# Editing a minibinder against a FadR/GntR family regulator

The target was a FadR/GntR family transcriptional regulator from Bacillaceae.

Target sequence: ALLMKKEDVKQLLEVRKLLEIGVASLAAEKRTEADLERIQDALKEMGSIEADGELGEKADFAFHLALADASQNELLKHLMNHVSSLLLDTMRDTRKIWLFSKKTSVQRLYEEHERIYNAVAAGNGAQAEAAMLAHLTNVEDVLSGYFEENVQ

Starting binder sequence: SRRRRRRRQRRKIRKLRSLIRSAKADIKYYERGGGGNPRRDKAVIKILKTLVKIARNEIANIEAL

Here is the predicted structure of the unmutated complex.
Amino acid sequence: ALLMKKEDVKQLLEVRKLLEIGVASLAAEKRTEADLERIQDALKEMGSIEADGELGEKADFAFHLALADASQNELLKHLMNHVSSLLLDTMRDTRKIWLFSKKTSVQRLYEEHERIYNAVAAGNGAQAEAAMLAHLTNVEDVLSGYFEENVQ
Amino acid sequence: SRRRRRRRQRRKIRKLRSLIRSAKADIKYYERGGGGNPRRDKAVIKILKTLVKIARNEIANIEAL
């Protein structure tokens, strides 16, 4: 069961949408080749998770922080650091729910992140926004389903 | 174990309190116009206030255990 209350999880996801959609768009515009390498490294680590028996939350977290760095915007990087204090444990719990509830697969989660990476690499801000929104909406759907089954 | 669980909880509370302190300082900075863009600063303040609220709720939840 998640430690955070349902309403706090929902508000955190809303904050993530407000912040990370913009992060993805700006990263697509401003990223360097070194930035892309760091994002890709996190994506590759995410793809190898089953071999190590981990849930992948550290690689997921690293992916989103690397996007913030790629935005070249000190305020967005700073705001992402604030979010990070709440995010890692939440990602661990979300990935448990996601993977063990059979609502998605490791491959689908990887593909969601890969679509974000591809949009950023292409320099396509609108595509990056859409990919990030789709990803966060899927996270929201999984958590909403969990709370409907486990509330009361 | 219960001892390890309590240590993790205390560590998490310390991190959440640090978030609150840092976010509140940033809120004051932006409320005084420090960002230089009123519309963007207003949006940033809203995000920071939401994070503070969530962090306070998390601390209260942990302490109630």

All structures and binding outcomes described here were computed rather than measured.

## The first helix and the target's histidines

The first step was D26E, after which the binder was predicted to hold the target more tightly than the starting design did. Binder D26 had hydrogen-bonded to target H78 and H82 while resting against H78. Glutamate kept those contacts and also lay against H82, so its extra methylene probably let the same acidic group reach the histidines more comfortably. Elsewhere, binder I47 met target L19, while some packing by binder L19, L48 and E58 was lost. This variant became the running best.

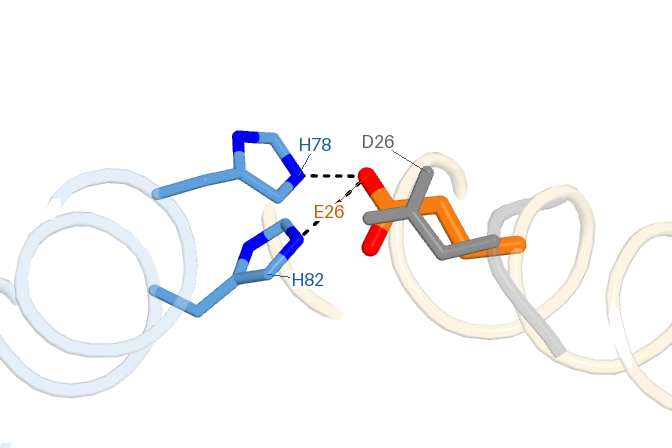
Binder edit D26E, with the old side chain in gray, the new one in orange, and target H78 and H82 in blue. Throughout, dashed lines are the polar contacts of just the one model drawn; the text follows the consensus of the predictions, so the two can differ.

E26Q, at the same position, greatly impaired predicted binding. Glutamine is about as long as glutamate but ends in a neutral amide, which suggests that the target histidines favored the charged carboxylate as well as its reach. The variant could not be placed reliably on the target, so its contacts were unknown. Binder E26 stayed.

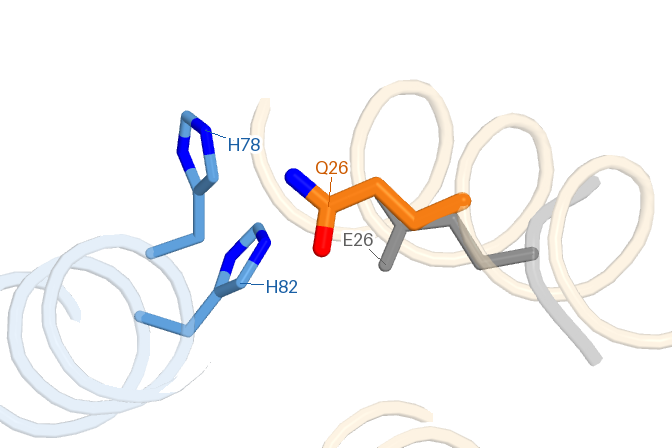
Binder edit E26Q beside target H78 and H82.

The R8E variant looked, in the prediction, like a better binder than the running best. Neither side chain at this first-helix position made steady contact with the target, although binder E58 gained a contact with target T90. Swapping a positive charge for a negative one in an arginine-rich stretch may have eased repulsion within the helix or with target R92, but the contacts did not establish a cause. The edit was carried forward.

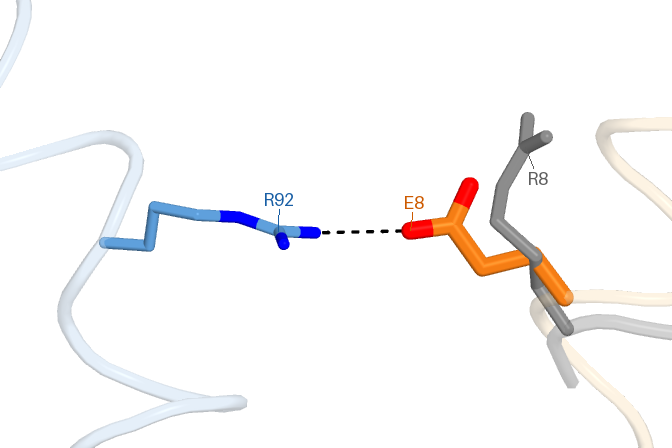
Binder edit R8E, shown with target R92.

## The hydrophobic center and its neighbors

With L51A, in the second helix, computed binding went down sharply. Binder L51 had nestled against target V83 and L86, whereas the alanine variant had no dependable placement. A lone methyl group probably left too much of this hydrophobic patch unfilled. The leucine was retained.

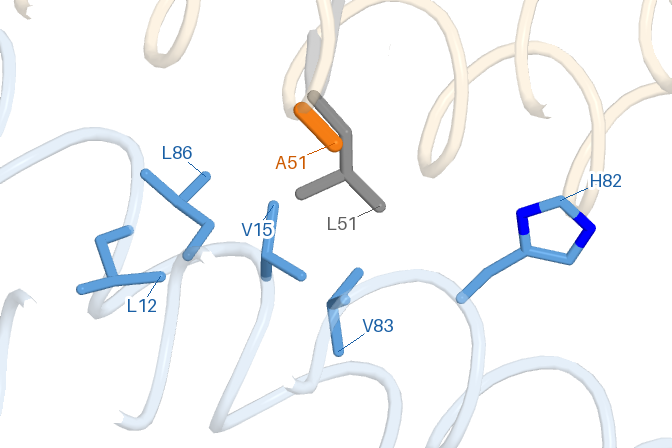
Binder edit L51A among target L12, V15, H82, V83 and L86.

The paired edits K12N and L19T amounted to a large downgrade in predicted binding. Binder K12 had sat near the like charge of target R92, and asparagine made no steady contact. Binder L19 had leaned on target H82 and L86, while the shorter, more polar threonine only grazed H82. Binder I54 also lost target D8. Reduced hydrophobic cover may have outweighed any relief from repulsion, but the edits were not tested separately. Neither was kept.

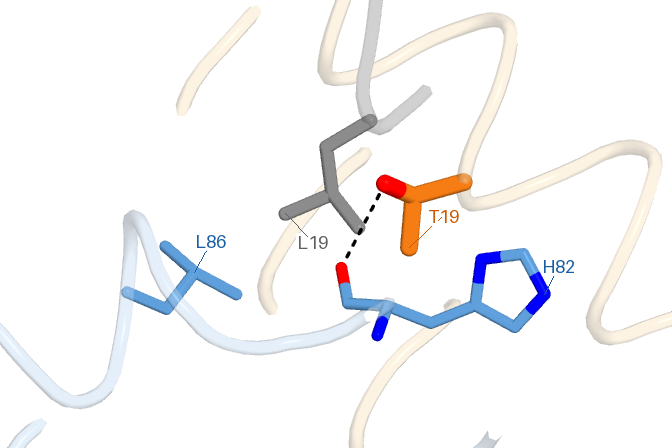
Binder edit L19T beside target H82 and L86.

Variant L51F was predicted to be strongly affinity-lowering. Where binder L51 had fitted against target V83 and L86, phenylalanine yielded no trustworthy arrangement of the complex. Taken with the alanine result, this suggested a space of limited size and shape, which a methyl group underfilled and a rigid ring crowded. The running best was unchanged.

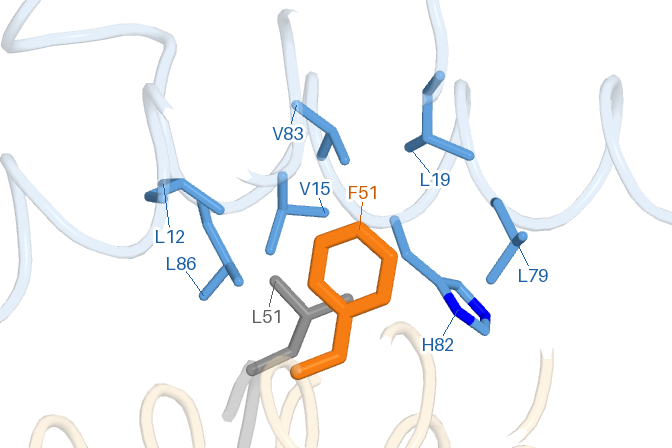
Binder edit L51F among target L12, V15, L19, L79, H82, V83 and L86.

After E26K, the binder was expected to hold the target far more loosely than the running best did, and its position on the target became uncertain. Binder E26 had hydrogen-bonded to target H78 and H82. Lysine reverses the charge and cannot accept hydrogen bonds through its ammonium group, so the result again pointed to a preference for an acid. The edit was dropped.

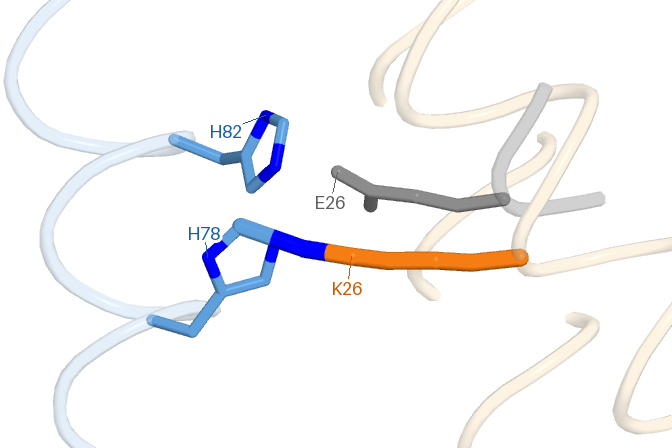
Binder edit E26K beside target H78 and H82.

The next step combined E26T and I54N, and it severely impaired modelled binding. Threonine lacked the length and charge with which binder E26 had met the target histidines. Asparagine put a polar amide where binder I54 had sat among target D8, Q11, L12 and L86, a likely mismatch for the leucines. With no reliable structure for the variant, the loss could not be divided between the edits. Both were discarded.

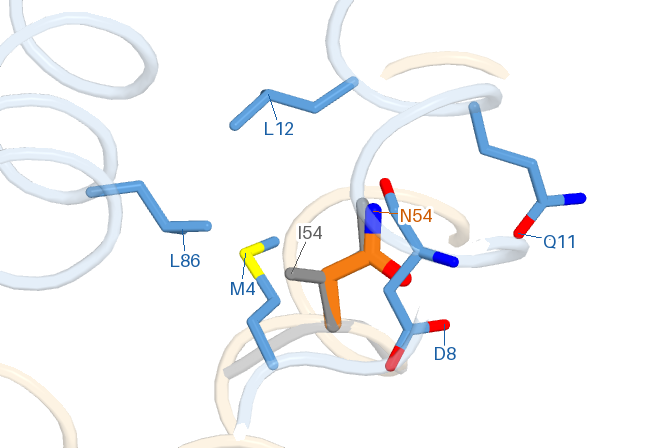
Binder edit I54N, laid onto the earlier design's pose, with target M4, D8, Q11, L12 and L86.

## Facing the target's N-terminal region

The variant carrying R32A and A43L looked like a better binder than the running best in the prediction. Binder position 32, in the first helix, had no steady target contact before or after. In the second helix, A43 had none either, while leucine brushed target L18. A little more hydrophobic contact or less positive charge might have helped, but neither edit could be credited alone. Both joined the running best.

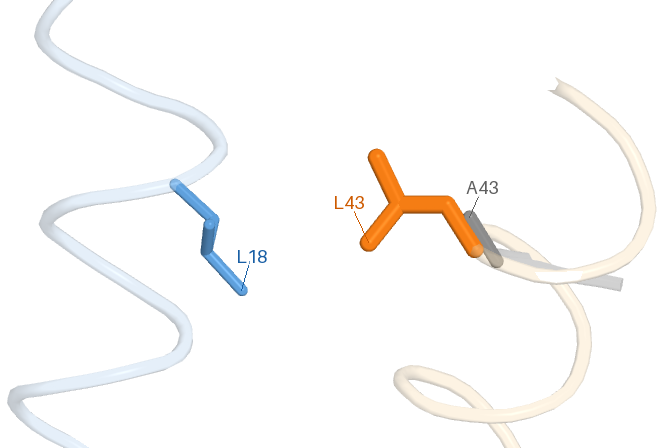
Binder edit A43L near target L18.

When T50M was made, predicted binding fell steeply. Binder T50 had rested against target Q11 and V15, and methionine kept both while reaching E14. Binder I47 also gained target L18. However, binder K53 lost its hydrogen bond to target Q11, and binder I54 and N61 parted from target D8 and L3, respectively. The longer side chain may have gained local contact by displacing the rest of the helix. Threonine stayed.

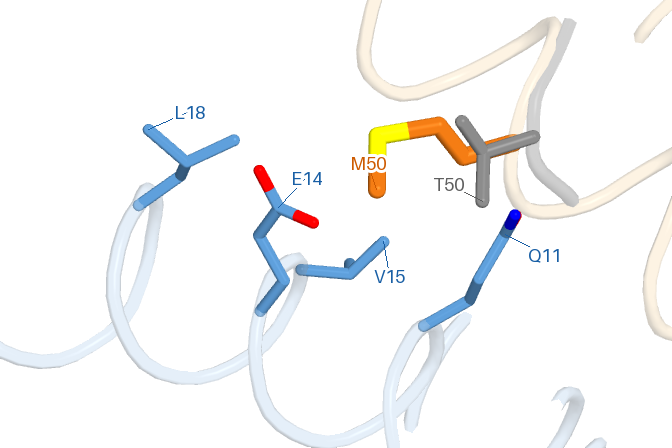
Binder edit T50M with target Q11, E14, V15 and L18.

N57R came out as a major downgrade to computed binding. Binder N57 had lain against target D8 and hydrogen-bonded to it. Arginine formed a salt bridge with that aspartate but also brought its positive charge close to target K5. Binder K53 lost its hydrogen bond to target Q11, and binder E26 and N61 lost packing with target H82 and L3. Repulsion and bulk plausibly cost more than the salt bridge returned, and the edit was not kept.

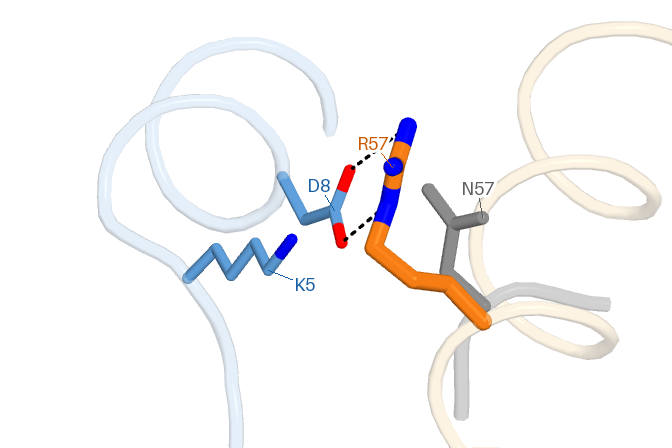
Binder edit N57R beside target K5 and D8.

## Around target H82

Variant E26D, which restored the starting residue, was predicted to lower affinity greatly. Aspartate still hydrogen-bonded to target H78 and H82 but no longer lay against H82. Farther away, binder V44 gained target L75 and binder N61 lost target L3. Since the charge was unchanged, this step supported the inference that length mattered too. Glutamate remained.

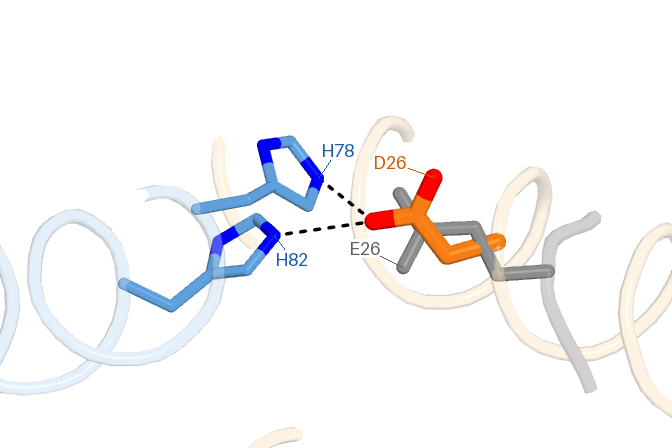
Binder edit E26D beside target H78 and H82.

After L19F and K53Y together, the modelled binder held the target much more loosely than the running best did. Phenylalanine met target H82 and L86, as leucine had. Binder K53 had formed a salt bridge with target D8 and a hydrogen bond with target Q11, whereas tyrosine only skimmed them. Binder T50 also lost target Q11, and binder I54 lost target L86. Either the missing polar bonds or the added aromatic bulk could have been responsible, and both edits were dropped.

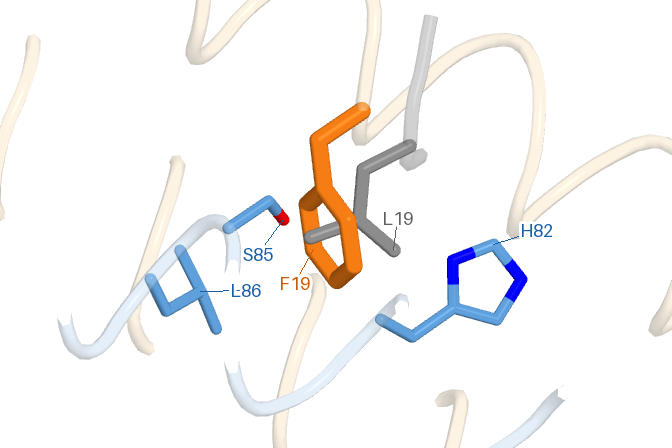
Binder edit L19F with target H82, S85 and L86.

A23M, in the first helix, improved predicted binding. Alanine had made no steady target contact, while methionine reached target H82, and binder V44 gained target L75. Position 23 lay between binder L19 and E26 on the same helical face, so a flexible, nonpolar side chain probably filled unused space against the histidine ring. This variant became the running best.

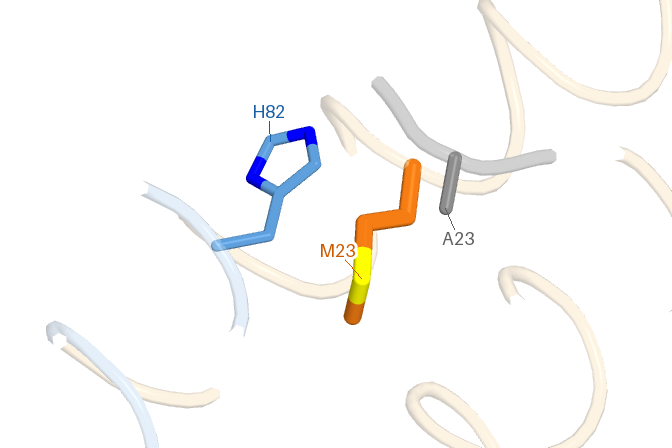
Binder edit A23M beside target H82.

## The outer helical turns and the center

With E58Q, computed binding stayed about where it was. Binder E58 had touched target T90, and glutamine touched target M4 instead. Binder I54 likewise traded target L86 for M4. The exchanges seemed to balance, suggesting that a negative charge mattered little at this position. The running best kept E58.

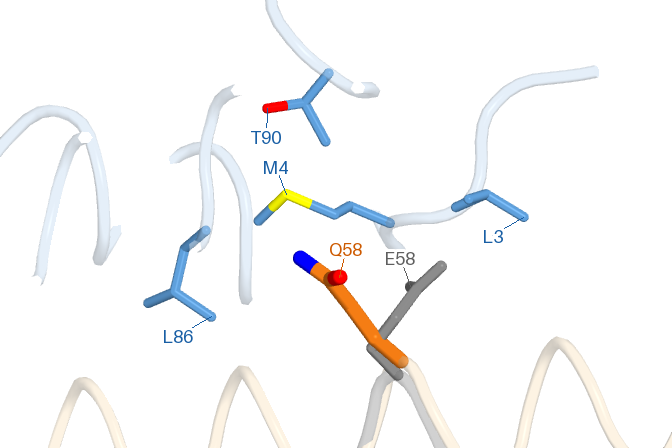
Binder edit E58Q with target L3, M4, L86 and T90.

L51A, tried on the updated running best, was again a large downgrade in predicted binding. Binder L51 had been in contact with target V83, and the alanine variant could not be positioned with any certainty. The edits accepted in the meantime apparently did not compensate for removing this central side chain, so leucine stayed.

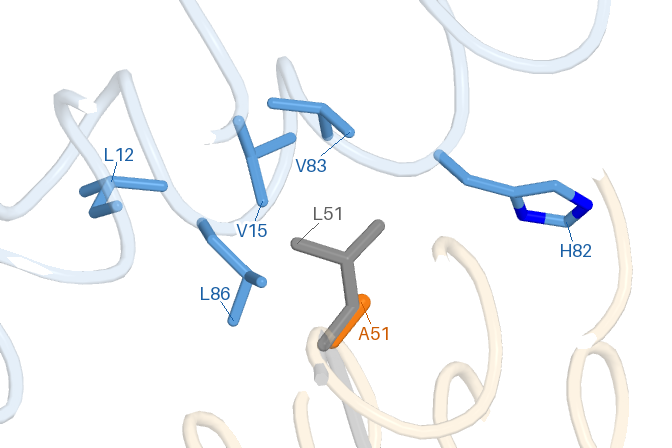
Binder edit L51A with target L12, V15, H82, V83 and L86.

The variant with E8K and K53D was predicted to be roughly affinity-preserving. Binder E8 had only grazed target R92, and binder K53 by now only grazed target Q11. Neither replacement made steady contact. Binder V44 lost target L75, and binder N61 lost a hydrogen bond to the backbone of target L3. Marginal contacts may have made the charge reversals tolerable, though opposing effects could also have cancelled. Neither edit was adopted.

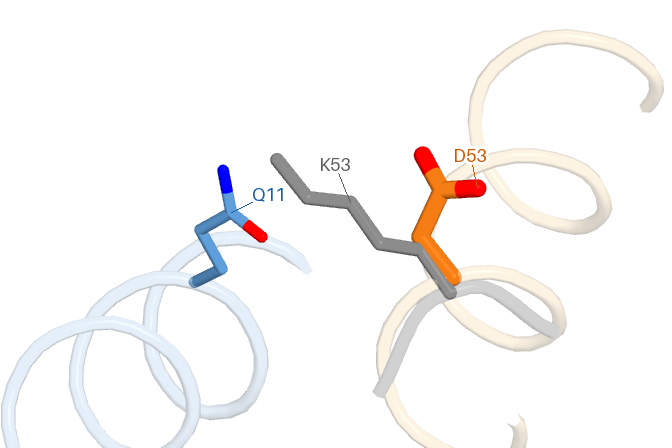
Binder edit K53D, shown with target Q11.

After I62L, the binder was expected to hold the target about as tightly as the running best did. Binder I62, near the end of the second helix, had lightly touched target L3. Leucine made no steady contact, while binder K15 gained target D89. Exchanging similar side chains at the rim probably changed little, and isoleucine was retained.

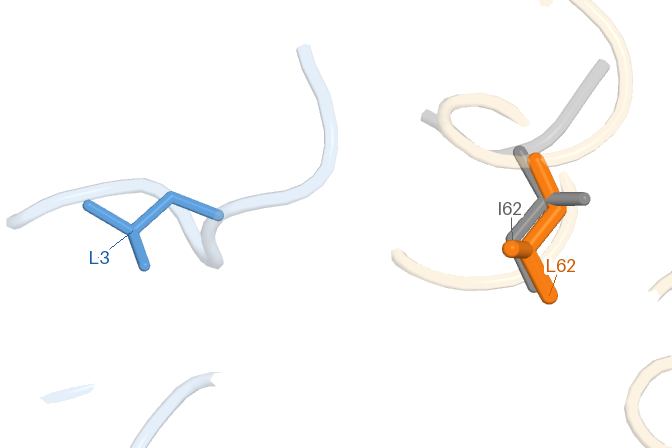
Binder edit I62L, shown with target L3.

## The whole interface

The best design overall carried R8E, A23M, D26E, R32A and A43L. It was predicted to bind far better than the starting design, and its interface was modelled with confidence.

Final binder sequence: SRRRRRREQRRKIRKLRSLIRSMKAEIKYYEAGGGGNPRRDKLVIKILKTLVKIARNEIANIEAL

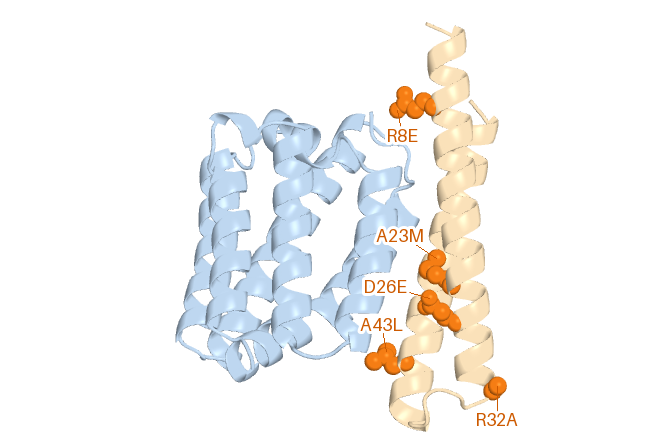
The final complex, with the target in pale blue, the binder in pale orange, and side chains that differ from the start as orange spheres.

On the binder's first helix, the predictions favored surrounding target H82: leucine at 19, which also met target L86, methionine at 23, and glutamate at 26, which also bonded to target H78. Position 26 appeared to need both charge and reach, since aspartate, glutamine and lysine all fared worse.

On the second helix, they favored a medium-sized aliphatic side chain at 51, with leucine far ahead of alanine and phenylalanine. Binder V44, I47, L48 and I54 extended that hydrophobic face across target L75, L19, L79, L12 and L86, although none was edited alone. Compact polar residues suited the neighboring surface, with binder T50 against target Q11 and V15, and binder N57 bonded to target D8. Positions 58 and 62 tolerated conservative edits, and glutamate was preferred to arginine at binder position 8.

The predictions argued against losing the glutamate at 26, resizing the leucine at 51, or placing long side chains at 50 and 57, particularly a positive one near target K5. They favored added bulk where it seemed to fill open space without costing neighboring contacts.